User: The target is bacterial azurin: MNIIILFLSAFLSFSTATNPGTNVATEITVEANDRMQFDTKEISVKAGEKITLTLKHVGKLPKQAMGHNWVLLKEGVVVKDFAMEAMKAKDNDYLPKDSKDVIVATELLGGGETDTITFEAPAKGTYTFICTFPGHYGIMQGTFVVS
The starting antibody Fv, with heavy (HC) and light (LC) chains each numbered sequentially, is: VH: QVQLVQSGAEVKKPGASVKVSCKASGYYFNAYRISWVRQAPGQGLEWMGVIRPEDETKYAQKLQGRVTMTTDTSTSTAYMELRSLRSDDTAVYYCARVSHKDQTVWGQGTTVTVSS VL: DIQMTQSPSSLSASVGDRVTITCRASEDIEDKLSWYQQKPGKAPKLLIYAADKLSTGVPSRFSGSGSGTDFTLTISSLQPEDFATYYCQQNYIGYTFGQGTKLEIK

Backbone model:
Amino acid sequence: MNIIILFLSAFLSFSTATNPGTNVATEITVEANDRMQFDTKEISVKAGEKITLTLKHVGKLPKQAMGHNWVLLKEGVVVKDFAMEAMKAKDNDYLPKDSKDVIVATELLGGGETDTITFEAPAKGTYTFICTFPGHYGIMQGTFVVS
Amino acid sequence: QVQLVQSGAEVKKPGASVKVSCKASGYYFNAYRISWVRQAPGQGLEWMGVIRPEDETKYAQKLQGRVTMTTDTSTSTAYMELRSLRSDDTAVYYCARVSHKDQTVWGQGTTVTVSS
Amino acid sequence: DIQMTQSPSSLSASVGDRVTITCRASEDIEDKLSWYQQKPGKAPKLLIYAADKLSTGVPSRFSGSGSGTDFTLTISSLQPEDFATYYCQQNYIGYTFGQGTKLEIK
Repeated sequence: MNIIILFLSAFLSFSTATNPGTNVATEITVEANDRMQFDTKEISVKAGEKITLTLKHVGKLPKQAMGHNWVLLKEGVVVKDFAMEAMKAKDNDYLPKDSKDVIVATELLGGGETDTITFEAPAKGTYTFICTFPGHYGIMQGTFVVS
Repeated sequence: QVQLVQSGAEVKKPGASVKVSCKASGYYFNAYRISWVRQAPGQGLEWMGVIRPEDETKYAQKLQGRVTMTTDTSTSTAYMELRSLRSDDTAVYYCARVSHKDQTVWGQGTTVTVSS
Repeated sequence: DIQMTQSPSSLSASVGDRVTITCRASEDIEDKLSWYQQKPGKAPKLLIYAADKLSTGVPSRFSGSGSGTDFTLTISSLQPEDFATYYCQQNYIGYTFGQGTKLEIK
């Protein structure tokens, strides 16, 4: 019963449209919940795509207790080291000030909130996305593959 | 604490340009939109446009072609430039941070006076 | 751009009165409407978001309603501090304001 519900949530978030042109938008929705989970572990896009990503916090807990962002890191970033620095940055939405390791980030969300970002896919490679709210990155991470 | 501090008052002649700065602190600048709003003396609020660093920029249709909004993420500063100034551009210019669609934190305002 | 038409443009009322201000959008904006209060010489202050939700610290005498194209701000019992100018704003596409409603003491 619970496993079926989790699969349905993951299925709804696994909808990447592959487009042939460099200026065609790809729309992605990522859900984050009160159990510290993203509903997907992998996102695949093509180099040169324009990406519109929506993060939905589908939980009920407030930002101060169960905050979520979606943060795309540059290739080669040591995720644990970055996340440990990020958790110290409470006054900067748990992102290091002037960080050169972040490609793009959403707002930090509480339950029921959403944010939509638009960016161009980075160079071909494999990237990590995480939530930087303290304690979340171990579960709330996945891969962003640009081919 | 989220804070927006704007540049000081300016006096300009018709035909000139003005560039107002808005320095942000207390949040991750790159993740949030900045909206620009002006208010002519005795008049209502007029939305000018919105910018999100490295995302999209949208200008009010009335100002399209005369306004440019930019950001400098290294200084957490947003800029609004209005060109080909006319006397009816005399107003107080505000920046505001957009959080979840709402303008909850505002700068102190910058008075721009356009006179011959 | 989405046009916001606000009514009335001004209104005189007494302390204790119930007042209603309306706002109409030129197209369907769902619940993406906010209400702001502005006092002279100050930046606007958010009162209502998502058509009917009170912003933090706003007194419960303020309420909002509506969806789609027609929206209403109600103040159930005016207080001396409520005499100000009120603006609706859509945040569906862009952030356009209504023309404002000046609420004056009678």

Model: All structures and effects described here are computed predictions, evaluated at the binding interface, rather than measurements.

User: HC Y28, in CDR-H1, rests against target N92 and L95, and its backbone hydrogen-bonds to target D93. What does Y28I do?

Model: Predicted binding is sharply reduced, so the starting sequence remains the working design. No reliable pose emerges. A short, branched isoleucine may be unable to cover this target loop as a flat ring does.

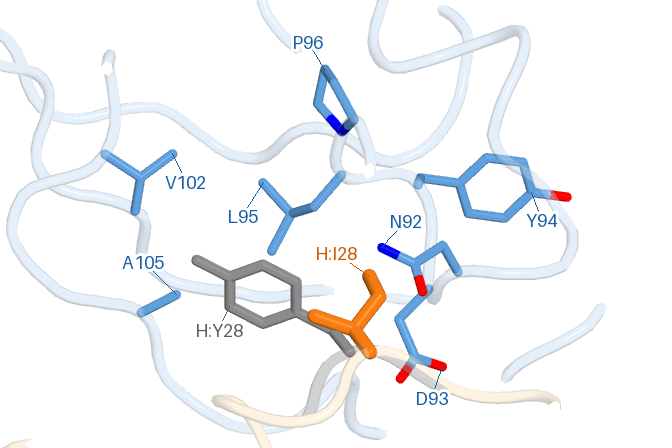
HC Y28I overlaid on the earlier pose near target N92, D93 and L95, with the old side chain gray, the new one orange and target residues blue. Here and below, any dashes link polar atoms that lie close in one sampled model; the text follows the consensus of the predictions, so the two can differ.

User: What about HC Y32R, D55L and S99H together? Y32 lies against target D93 and E107, D55 hydrogen-bonds to the backbone of target T118, and S99 grazes target E107.

Model: The calculation strongly disfavors this candidate, and it is dropped. Its placement is uncertain. Arginine might seem suited to the acidic neighbors, but the set removes a ring and a hydrogen-bonding group, and the effects cannot be separated.

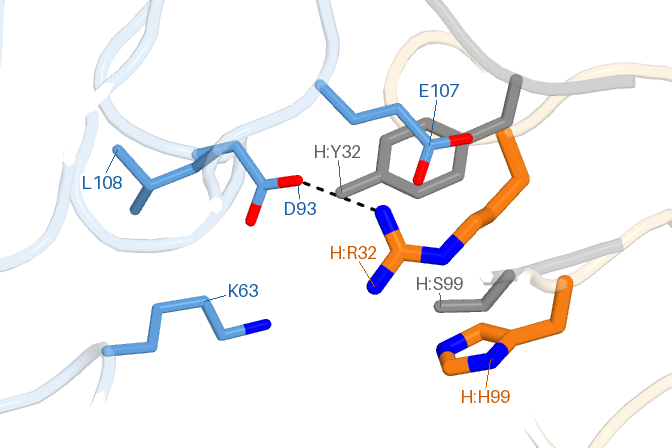
HC Y32R and S99H with target K63, D93, E107 and L108.

User: How about HC Y28F, A31V and E54A? Y28 contacts the target loop around L95, A31 brushes target A105, T106, E107 and D115, and E54 skims target T118.

Model: Predicted binding is improved, and this becomes the working design. F28 lies against target L95 and V102, without the backbone bond to D93. V31 meets target L95, A105 and E107, while A54 stays marginal. Better nonpolar packing around L95 is a plausible reason, though no single replacement can be credited.

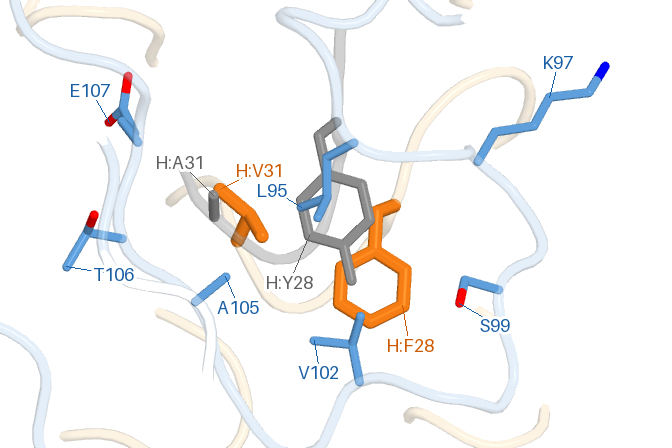
HC Y28F and A31V with target L95, V102, A105 and E107.

User: In CDR-H2, HC R52 forms a salt bridge with target D115 and a hydrogen bond to the target T116 backbone. A54 grazes target T118, and D55 hydrogen-bonds to it. What happens with R52V, A54L and D55H?

Model: This candidate is predicted to bind far more weakly and is set aside. The model cannot place it reliably. Valine can make neither of the arginine's polar interactions, a likely cost, although the other replacements may contribute.

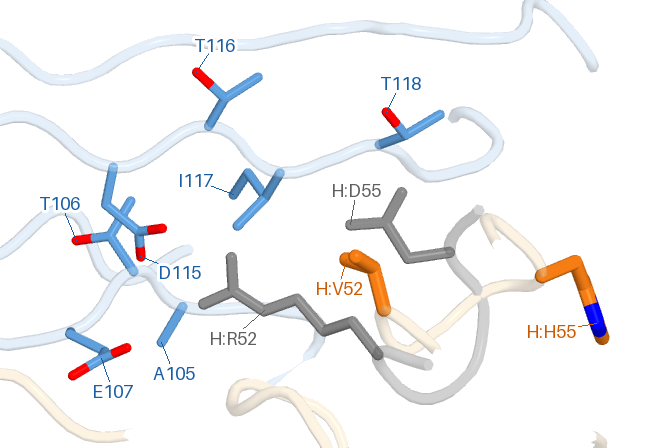
HC R52V and D55H overlaid on the earlier pose near target D115, T116 and T118.

User: In the working design, HC Y32 hydrogen-bonds to target D93 and leans on target E107. How does Y32N fare?

Model: Predicted binding is reduced, so tyrosine stays. N32 hydrogen-bonds to E107, and HC H100 gains a bond to the target L108 backbone, but the D93 link disappears. The new bonds apparently do not make up for the ring's reach and packing.

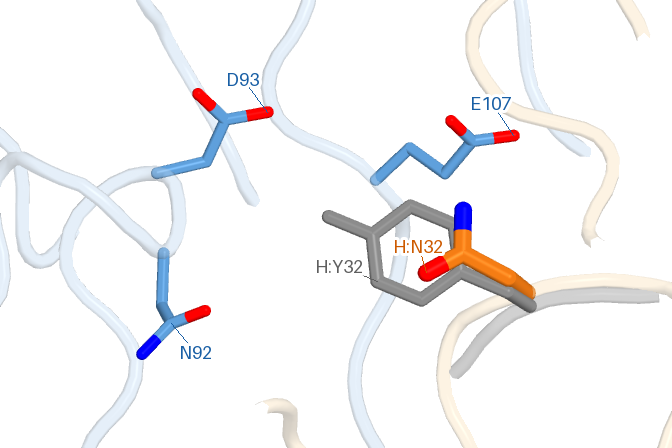
HC Y32N with target N92, D93 and E107.

User: HC H100, in CDR-H3, hydrogen-bonds to target E107 through its backbone. What does H100L do?

Model: It is favored by the calculation and joins the working design. The pose shifts, and L100 keeps the backbone bond while nestling against target E107, L109 and E113. Leucine probably suits the nonpolar surface offered by L109 and the glutamates' methylene groups.

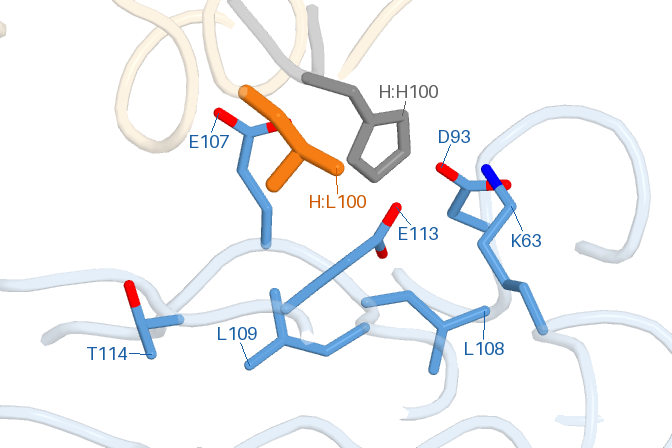
HC H100L with target E107, L109 and E113.

User: LC A51, in CDR-L2, has no persistent contact with the target. What about A51T?

Model: Predicted binding is essentially unchanged, and alanine is kept. T51 also stays clear of the target, which probably explains the indifference. HC F28 picks up a contact with target S99, to no evident benefit.

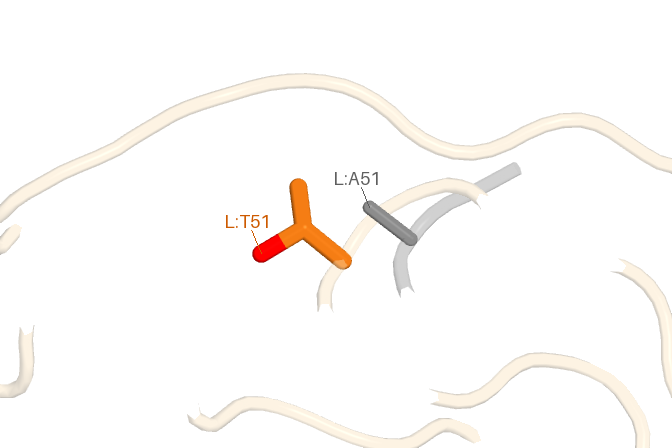
LC A51T, with no target residue near enough to be drawn.

User: Suppose HC G26R, R52N and L100F are combined. G26 brushes target N92 and K97, R52 binds target D115 and T116, and L100 sits against target E107, L109 and E113.

Model: Predicted binding falls steeply, and the working design stands. There is no dependable pose to inspect. Losing the D115 salt bridge is one suspect, and crowding by the larger residues at 26 and 100 is another.

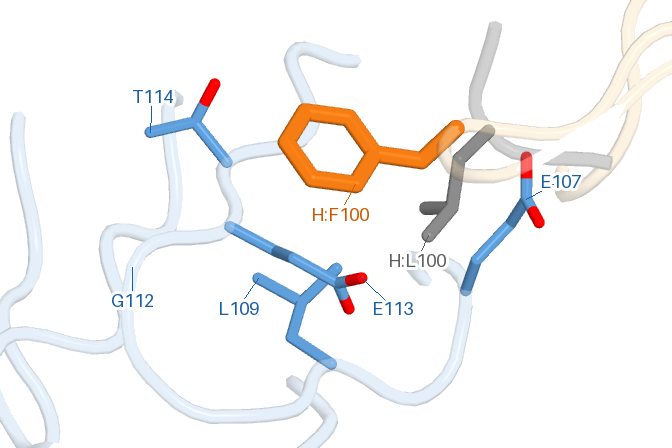
HC L100F overlaid on the earlier pose near target E107, L109 and E113.

User: HC F29 makes no lasting target contact. What is the effect of F29M?

Model: The calculation heavily disfavors it, so F29 remains. M29 makes no lasting contact either, but the pose moves. HC F28 loses target K97 and HC V31 loses target A105, while HC S99 gains a hydrogen bond to target E107. F29 may support CDR-H1 from within, positioning its neighbors.

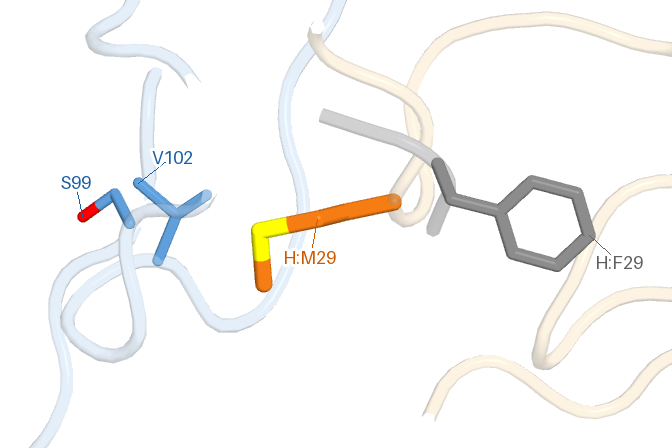
HC F29M near target S99 and V102, with the old binder overlaid on the new pose.

User: HC R33 forms a salt bridge with target D115 and hydrogen-bonds to the target T116 backbone. How does R33Y compare?

Model: This candidate is predicted to bind more weakly and is not kept. In a shifted pose, Y33 only grazes T116. HC S99 gains a bond to target E107, and HC V31 leaves target A105. The likely cost is the missing positive charge beside D115, along with the bond to T116.

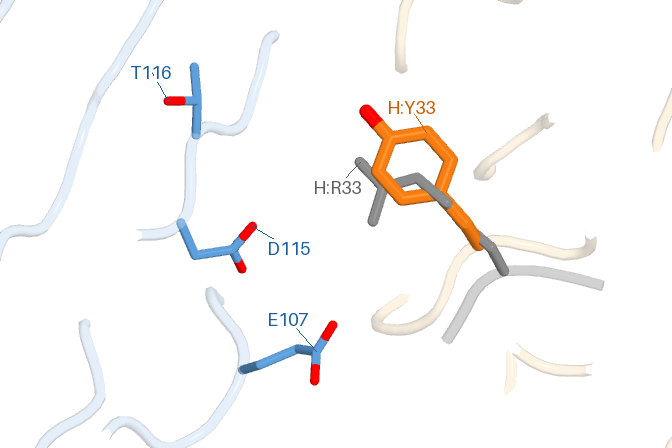
HC R33Y with target E107, D115 and T116.

User: What about HC F28N and L100I with LC N91Y? F28 contacts target L95, K97 and V102, L100 contacts target E107, L109 and E113, and N91 has no stable target contact.

Model: Predicted binding is greatly reduced, and none is adopted. The pose shifts. N28 touches L95 and hydrogen-bonds to its backbone but loses K97 and V102. I100 keeps the backbone bond to E107 but no longer rests against it, and Y91 remains off the target. HC V31 loses target L95 and A105, while HC S99 bonds to E107. Thinner nonpolar packing may explain the combined result.

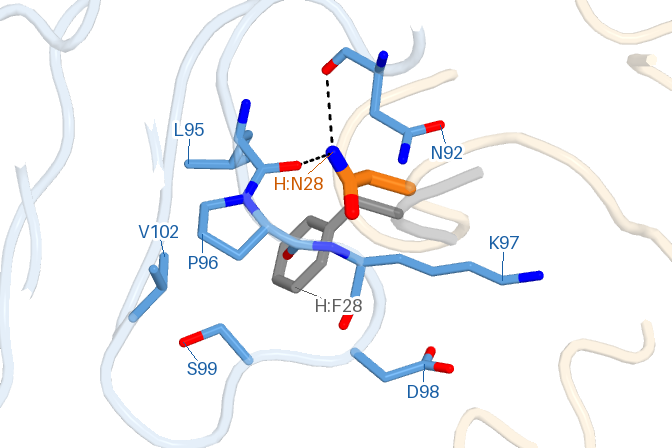
HC F28N with target L95, K97 and V102.

User: HC Y32 still links target D93 and E107. What happens with Y32I?

Model: Much weaker binding is predicted, so Y32 is retained. No trustworthy pose is found. Isoleucine has neither the ring nor a hydrogen-bond donor for these acidic residues, which may be why it fares worse than asparagine does.

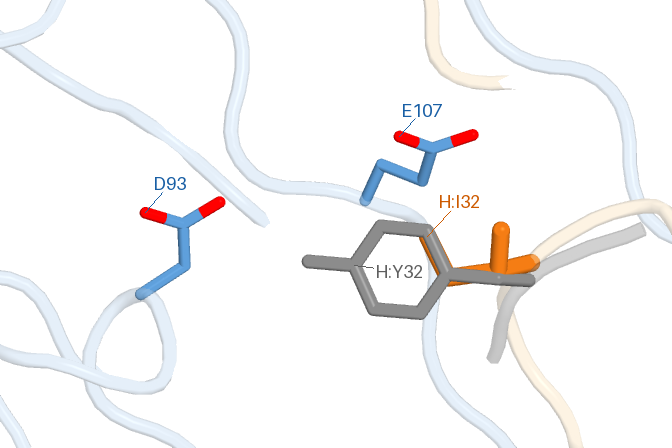
HC Y32I overlaid on the earlier pose near target D93 and E107.

User: How do HC R33A, S99D and L100F fare? R33 binds target D115 and T116, S99 skims target E107, and L100 lies against target E107, L109 and E113.

Model: The set is strongly disfavored by the calculation and is discarded. Its binding mode is unresolved. Removing a positive charge and adding a negative one near an acidic surface is plausibly costly. The effect of F100 itself remains unknown.

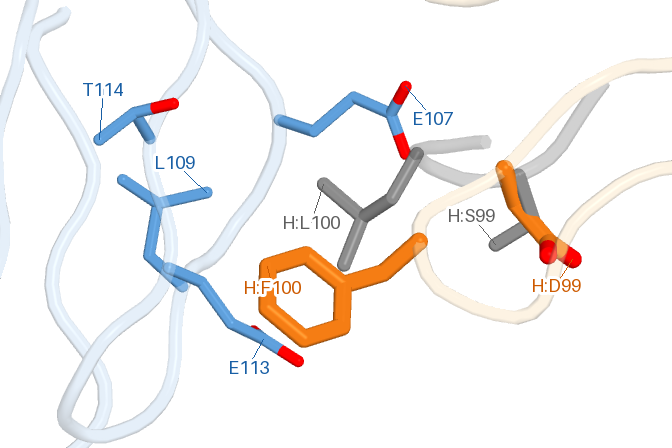
HC L100F and S99D overlaid on the earlier pose near target E107, L109 and E113.

User: What about HC E56G, V98Q and D102T? E56 and D102 have no consistent target contact, and V98 just reaches target E107.

Model: This candidate is predicted to bind more tightly and becomes the working design. The replaced positions remain as peripheral as before, but the pose shifts: HC L100 gains target D115, and HC V31 loses target A105. Direct contacts do not explain the gain. Shedding negative charge near an acidic target surface, or reshaping the loops, might.

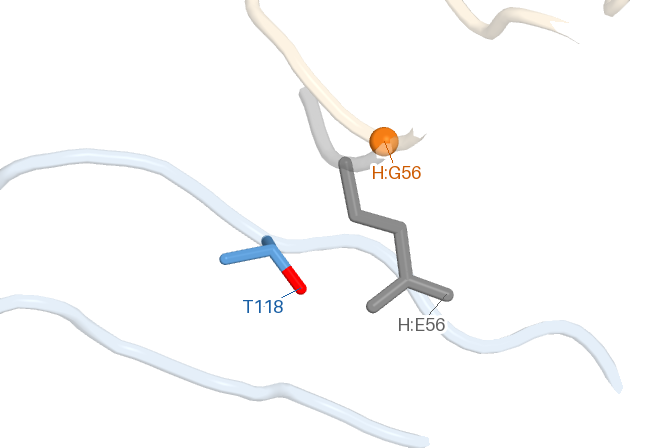
HC E56G with target T118.

User: Now HC F28 contacts target K97 and V102, Y32 meets target D93 and E107, and R33 forms salt bridges with target E107 and D115 while bonding to T116. What do F28Y, Y32D and R33L do?

Model: Predicted binding drops substantially, leaving the working design as it is. The complex cannot be modelled with confidence. Tyrosine at 28 is compatible with the starting pose, so suspicion falls more on placing aspartate beside acidic residues and removing R33's salt bridges.

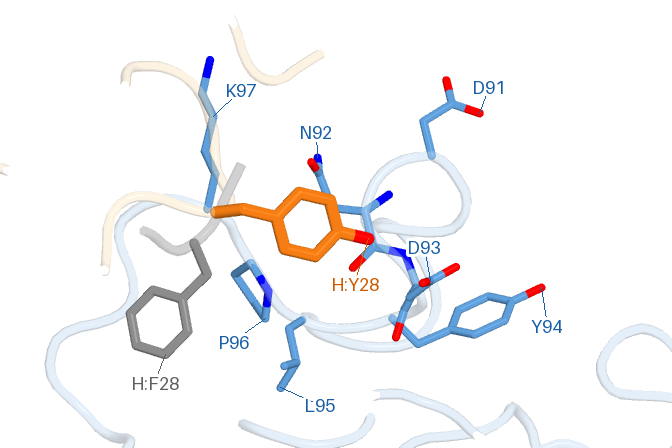
HC F28Y overlaid on the earlier pose near target N92, D93, L95 and K97.

User: Which design is best overall, and what does this target want?

Model: The best carries HC Y28F, A31V, E54A, E56G, V98Q, H100L and D102T. It is predicted to bind far more tightly than the start, with a confidently modelled interface.

Its sequence is: VH: QVQLVQSGAEVKKPGASVKVSCKASGYFFNVYRISWVRQAPGQGLEWMGVIRPADGTKYAQKLQGRVTMTTDTSTSTAYMELRSLRSDDTAVYYCARQSLKTQTVWGQGTTVTVSS VL: DIQMTQSPSSLSASVGDRVTITCRASEDIEDKLSWYQQKPGKAPKLLIYAADKLSTGVPSRFSGSGSGTDFTLTISSLQPEDFATYYCQQNYIGYTFGQGTKLEIK

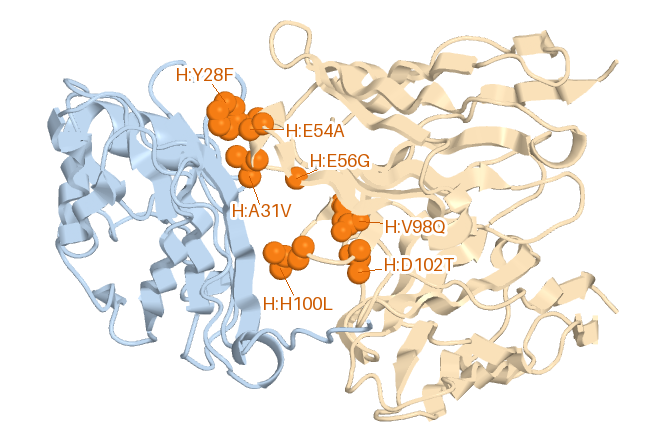
The final complex, with the target pale blue, the binder pale orange and the side chains that differ from the start as orange spheres.

The predictions favor an interface carried by the HC. Arginines at HC 33 and 52 pair with target D115 and bond to the T116 backbone, with R33 also reaching E107. Tyrosine at HC 32 spans target D93 and E107. Nonpolar side chains complete the fit: an aromatic ring at HC 28 against target K97 and V102, valine at HC 31 against target L95 and E107, and leucine at HC 100 across target E107, L109, E113 and D115. The evidence for V31 and R52 comes only from contacts and combined replacements.

The calculations argue against giving up the rings at HC 28 and 32, removing the arginines, or disturbing HC F29, which seems to matter without touching the target. More tentatively, they discourage extra negative charge near the target's acidic patch.